Mutating a minibinder against the SUI1 domain of human eIF2D

The target was the SUI1 domain of human eukaryotic translation initiation factor 2D.

Target sequence: IDITLAQRASNKKVTVVRNLEAYGLDPYSVAAILQQRCQASTTVNPAPGAKDSLQVQIQGNQVHHLGWLLLEEY

Starting binder: SREAQIERGEQRPEFAPDVRTLVDGVRAVMNGDVAALRDARPALRALLQKLDARVEAAGGDNESPDDLELAQLVVSLFFPALVAAKRLRNNQ

Structure prediction before any mutation:
Amino acid sequence: IDITLAQRASNKKVTVVRNLEAYGLDPYSVAAILQQRCQASTTVNPAPGAKDSLQVQIQGNQVHHLGWLLLEEY
Amino acid sequence: SREAQIERGEQRPEFAPDVRTLVDGVRAVMNGDVAALRDARPALRALLQKLDARVEAAGGDNESPDDLELAQLVVSLFFPALVAAKRLRNNQ
Repeated sequence: IDITLAQRASNKKVTVVRNLEAYGLDPYSVAAILQQRCQASTTVNPAPGAKDSLQVQIQGNQVHHLGWLLLEEY
Repeated sequence: SREAQIERGEQRPEFAPDVRTLVDGVRAVMNGDVAALRDARPALRALLQKLDARVEAAGGDNESPDDLELAQLVVSLFFPALVAAKRLRNNQ
């Protein structure tokens, strides 16, 4: 699983989550949870350069927030 | 590479002990020792607390590239360990 901050435009950032499927997680289910928990626009897209792989894009810099959410799950 | 990211994190003195503990705990969980999550969780918490404090001190939007790289690394390492730990508990 790879979590990266990407810049969409000069002042627009998105947090990208990749390789969820390799760990048995449904990207659409994860996207729905993250949209609710982050209160941020979230989409599911094909991963660039990957075969049949999806990625989740979350508006803004959510990297730190995701870390805290994962800690809450345990 | 992921290993290069880990090495860079372990070379930062203010983060090195927690990075090492996190990496060791994550590797142990991925190898089937779910109890090692007990050590990985407080290491991640300490790392996030330090990284959050550095972002706040820098004005909220001024996270250094090195700090961002570390944040991405530690969250990316922990996520699969959490998934693996949940699966192993469900099989017990």

Every structure and binding outcome described here was computed, not measured.

The first trial made the binder mutations R45→M/F79→V/P80→F. R45 had rested against target W68, P80 against target I1 and Y23, and F79 among target I1, I3, L20, L25 and L70. Predicted affinity fell, and the starting design remained the current lead. On the target, M45 touched W68 and L71, F80 kept only Y23, and V79 reached only I1 and L70. Valine was probably too small for the hydrophobic patch that phenylalanine had covered, although the other mutations may have contributed.

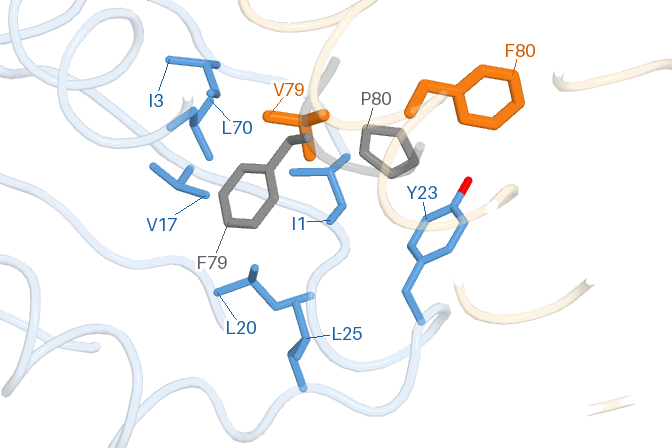
F79→V and P80→F with target I1, I3, L20, Y23, L25 and L70, showing old side chains in gray, new ones in orange and target residues in blue. Throughout, dashed lines are the polar contacts of just the one model drawn; the text goes by what most predictions agree on, which may be fewer bonds.

Trial 2 tested Q72→E alone, in binder helix 4. The glutamine had lain against target I3, T4 and V63 and hydrogen-bonded to the backbone of target L5. The mutation was predicted to be harmless but no help, and was not kept. Glutamate, similar in shape, preserved the hydrogen bond and the packing on T4 and V63, which may explain why its charge was tolerated.

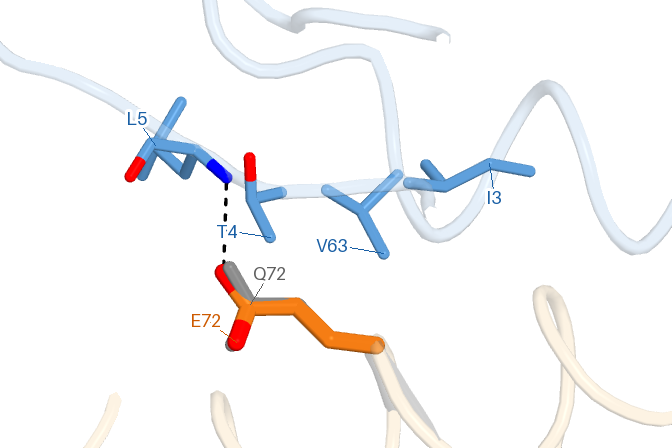
Q72→E with target I3, T4, L5 and V63.

Trial 3 combined R41→I/F79→E/R87→M. Binder R41 had touched target L71 and Y74 and hydrogen-bonded to the L71 backbone, F79 had occupied the hydrophobic patch, and R87 had bonded to the backbone of target Y23. The design ranked far lower and was dropped. Its placement on the target was too uncertain to assign contacts. Putting a carboxylate among nonpolar side chains was a plausible cause, as was removing two hydrogen-bonding arginines.

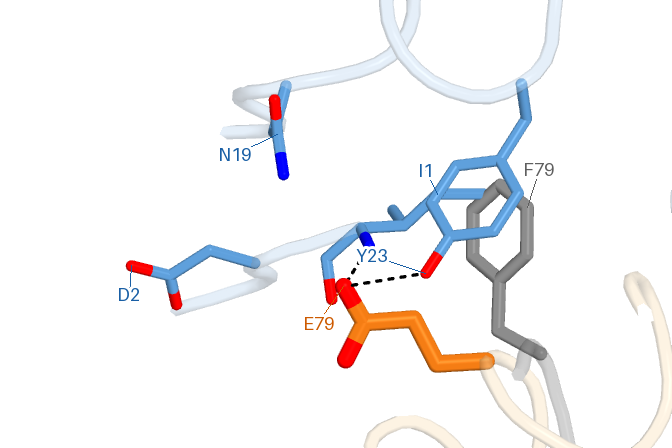
F79→E, with the old binder laid onto the new pose, near target I1, D2, N19 and Y23.

Trial 4 introduced Q49→R/Q72→E/R89→L. Binder Q49 had leaned on target W68, Q72 had bonded to the target strand at L5, and R89 had both packed against and hydrogen-bonded to target Y74. Predicted affinity rose slightly, making this the current lead. R49 and E72 kept their predecessors' contacts, while L89 only grazed Y74. These contacts did not explain the small gain.

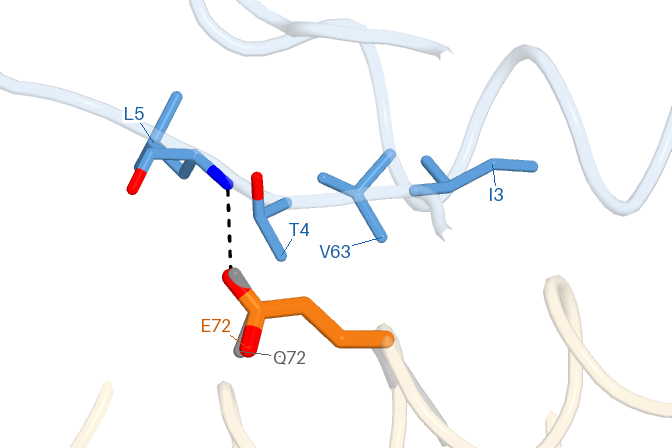
Q72→E beside target I3, T4, L5 and V63.

In trial 5, three binder leucines changed through L44→A/L48→F/L82→V. L44 had touched target L71, L48 had covered target G67 and W68, and L82 had met target L70, E73 and Y74. The calculation disfavored the set, and it was discarded. A44 and V82 scarcely reached the target. F48 added target H64, but binder V75 lost target L66 and G67. The shorter side chains probably left gaps, and the bulky ring may have held the helices apart.

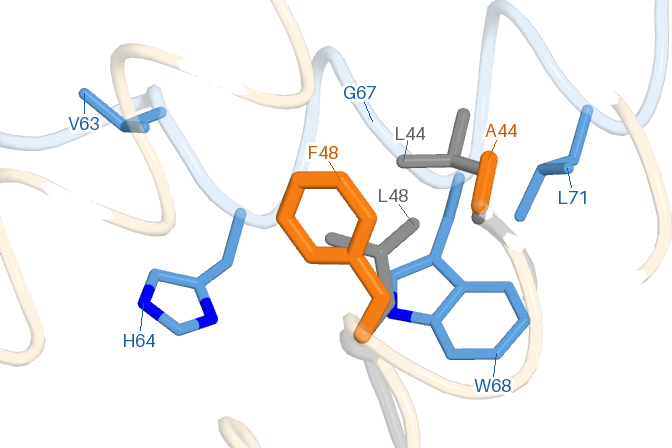
L48→F and L44→A with target V63, H64, G67, W68 and L71.

Trial 6 made V26→A/P65→E/P80→I. Neither V26, in binder helix 2, nor P65, in helix 4, had touched the target consistently, whereas P80 had sat against target I1 and Y23. The combination was predicted to strengthen binding and became the current lead. I80 kept the same partners, A26 and E65 formed no lasting contacts, and binder R2 gained a hydrogen bond to the backbone of target I1. Proline lacks the amide hydrogen that helps hold a helix together, so replacing it may have steadied helix 4. Isoleucine may also have fitted better, but no single mutation could be credited.

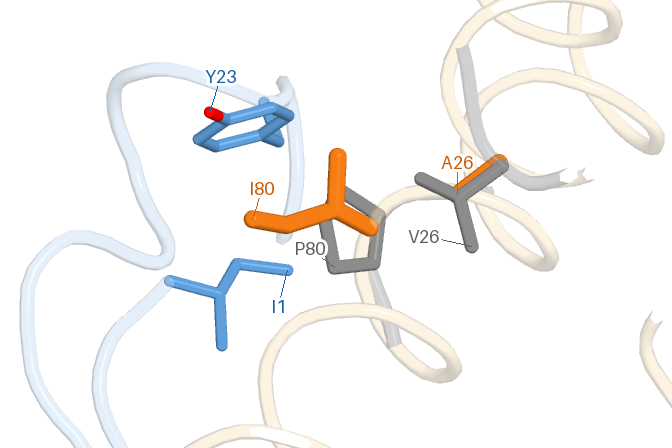
P80→I and V26→A, shown with target I1 and Y23.

Trial 7 tested F78→W, where the binder's phenylalanine had lain on target L70 and L71. Predicted affinity was about unchanged, and F78 stayed. Tryptophan kept both contacts and added a hydrogen bond to the L70 backbone. Elsewhere, binder R38 replaced R41 against target Y74, and binder V83 lost target L25, so gains and losses may have cancelled.

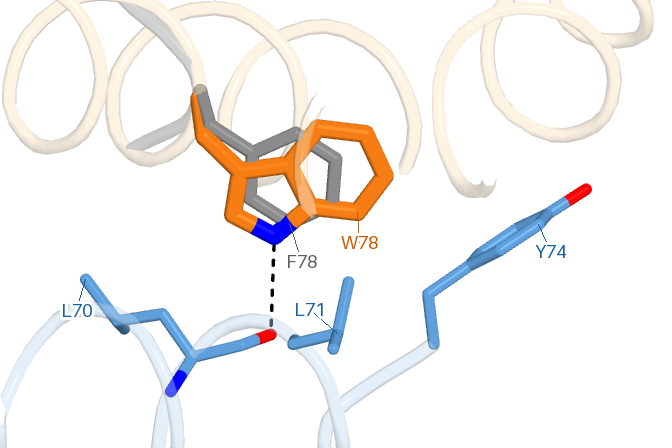
F78→W with target L70, L71 and Y74.

Trial 8 made A84→Y in binder helix 4, where alanine had had no persistent contact with the target. The design ranked slightly higher and was carried forward. The new ring packed against target Y23, suggesting that the longer side chain extended the interface to an aromatic surface beyond alanine's reach.

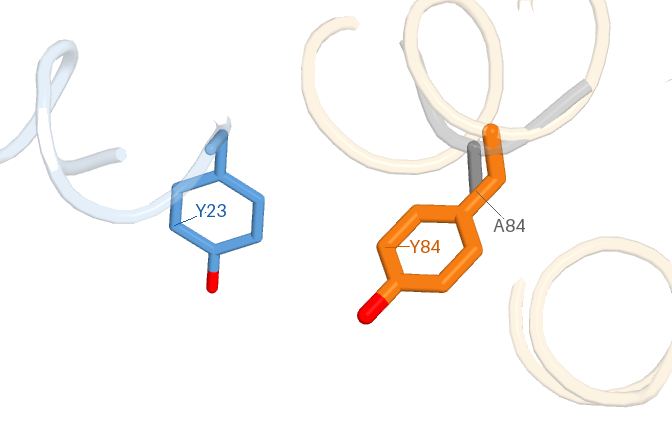
A84→Y with target Y23.

Trial 9 combined E10→L/R49→Q/D52→P. Binder E10 had made no regular target contact, R49 had rested on target W68, and D52 had hydrogen-bonded to target H64 and W68. The ranking hardly moved, so the current lead was retained. L10 stayed out of the interface, Q49 still touched W68, and P52 bonded to H64 through its backbone. Binder K86 lost its salt bridge to target E73, while binder A53, V55 and G59 picked up target H64, N61 and N11, respectively. These new contacts may have offset the losses.

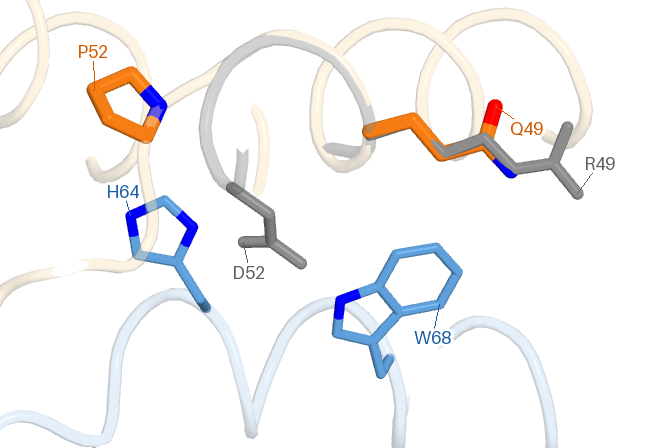
D52→P and R49→Q with target H64 and W68.

Trial 10 introduced R45→S/L48→D/V83→I. Binder R45 had spanned target W68 and L71, L48 had covered target G67 and W68, and V83 had touched target L25. Predicted affinity fell sharply, and the set was rejected. D48 hydrogen-bonded to target H64 and W68, and I83 added target I1 and Y23. However, S45 kept only L71, binder R49 left W68, and binder L82 lost target L70 and Y74. The likeliest reading was that new hydrogen bonds could not repay the loss of nonpolar packing and the cost of stripping water from an aspartate.

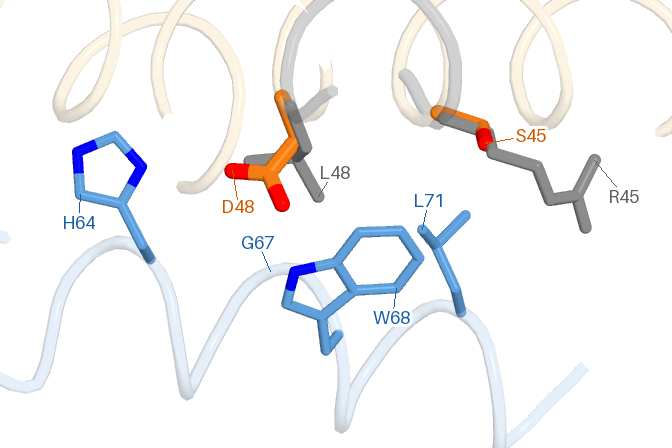
L48→D and R45→S with target H64, G67, W68 and L71.

In trial 11, Y84→W replaced the binder tyrosine that had packed against target Y23. The mutation was predicted to be harmful, so tyrosine stayed. W84 still touched Y23, but binder R87 lost its hydrogen bond to that residue's backbone, and binder L82 lost target L70. Since tyrosine had been favored over alanine, the site seemed to accept a ring, with the larger indole perhaps displacing its neighbors.

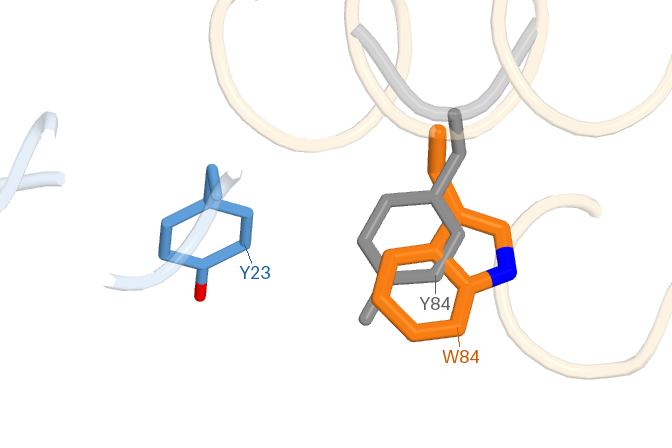
Y84→W with target Y23.

Trial 12 made R41→I/V75→M/L82→D. Binder R41 had packed against target L71 and Y74 and bonded to both backbones. V75 had touched target I3, L66 and G67, and L82 had met target L70, E73 and Y74. This design ranked lower and was set aside. I41 retained only packing on Y74, while M75 kept valine's partners and added L70. D82 hydrogen-bonded to Y74 but placed its negative charge near target E73. That repulsion and the missing arginine bonds probably outweighed any added packing.

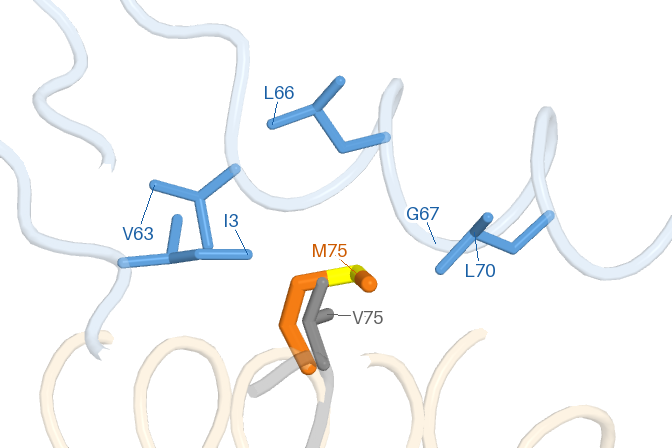
V75→M with target I3, V63, L66, G67 and L70.

Trial 13 tested R45→L/D52→H/L68→D. Binder R45 had lain across target W68 and L71, D52 had bonded to target H64 and W68, and L68 had touched target L5. The mutations were predicted to weaken binding and were not adopted. L45 kept both partners, and D68 kept L5 while forming a salt bridge with target K13. H52, however, only brushed H64, and binder E63 also lost its hydrogen bond to that histidine. Unlike in trial 9, no replacement bond to H64 appeared, which may account for the difference.

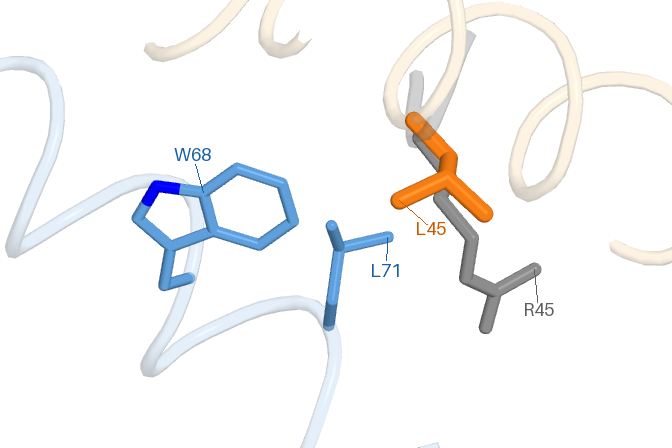
R45→L with target W68 and L71.

Trial 14 combined R41→W/E63→L/S76→Y. All three binder residues had made hydrogen bonds: R41 to the backbone of target L71 and Y74, the loop residue E63 to target H64, and S76 to the backbone of target I3. The calculation strongly disfavored the design, leaving the current lead in place. No reliable arrangement of the complex emerged, so lost hydrogen bonds and crowding by large rings remained only possible explanations.

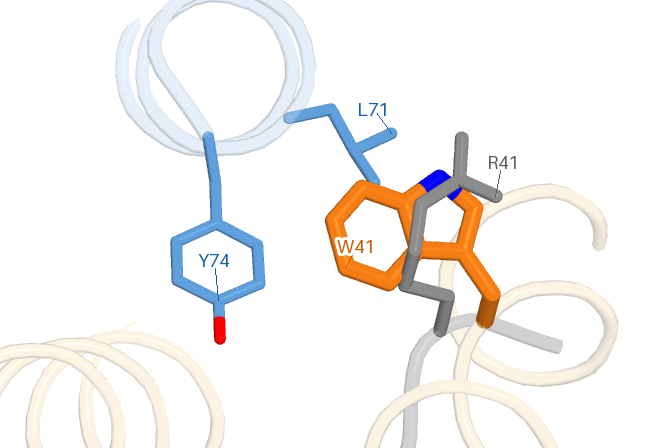
R41→W with target L71 and Y74.

The best design overall came from trial 8. It carried V26→A/Q49→R/P65→E/Q72→E/P80→I/A84→Y/R89→L, ranked far higher than the start and had a confidently predicted interface.

Final binder: SREAQIERGEQRPEFAPDVRTLVDGARAVMNGDVAALRDARPALRALLRKLDARVEAAGGDNESEDDLELAELVVSLFFIALVYAKRLLNNQ

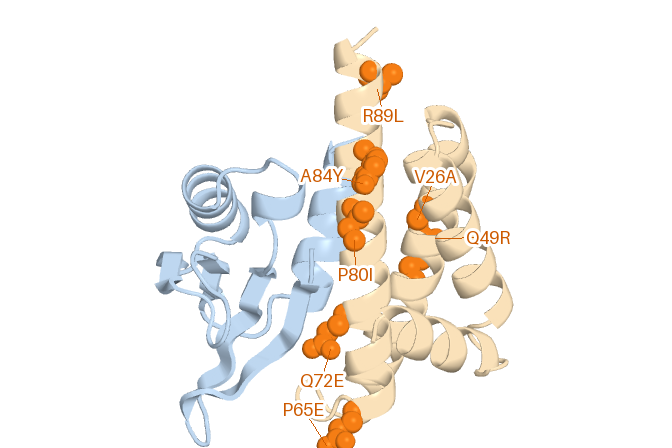
The whole final complex, with the target in pale blue, the binder in pale orange and side chains that differ from the start as orange spheres.

For this target, the predictions favored a largely nonpolar face on binder helices 3 and 4. That meant a large hydrophobic residue at binder position 79, facing target I1, L20, L25 and L70, and leucines at 44, 48 and 82, along target G67 to Y74. Near target Y23, they favored tyrosine at binder position 84 over alanine or tryptophan, and a set that included isoleucine instead of proline at 80. Binder position 78 accepted phenylalanine or tryptophan, and 72 accepted glutamine or glutamate.

Around that face, the favored designs kept hydrogen bonds from binder R41, S76 and R87 to the target backbone, and from binder D52 and E63 to target H64. The predictions argued against acidic residues at binder positions 48, 79 and 82, smaller side chains at 44, 79 and 82, and hydrophobic or bulky replacements at 41, 63 and 76. Those warnings came from combined mutations, so they apply more firmly to the pattern than to any one position.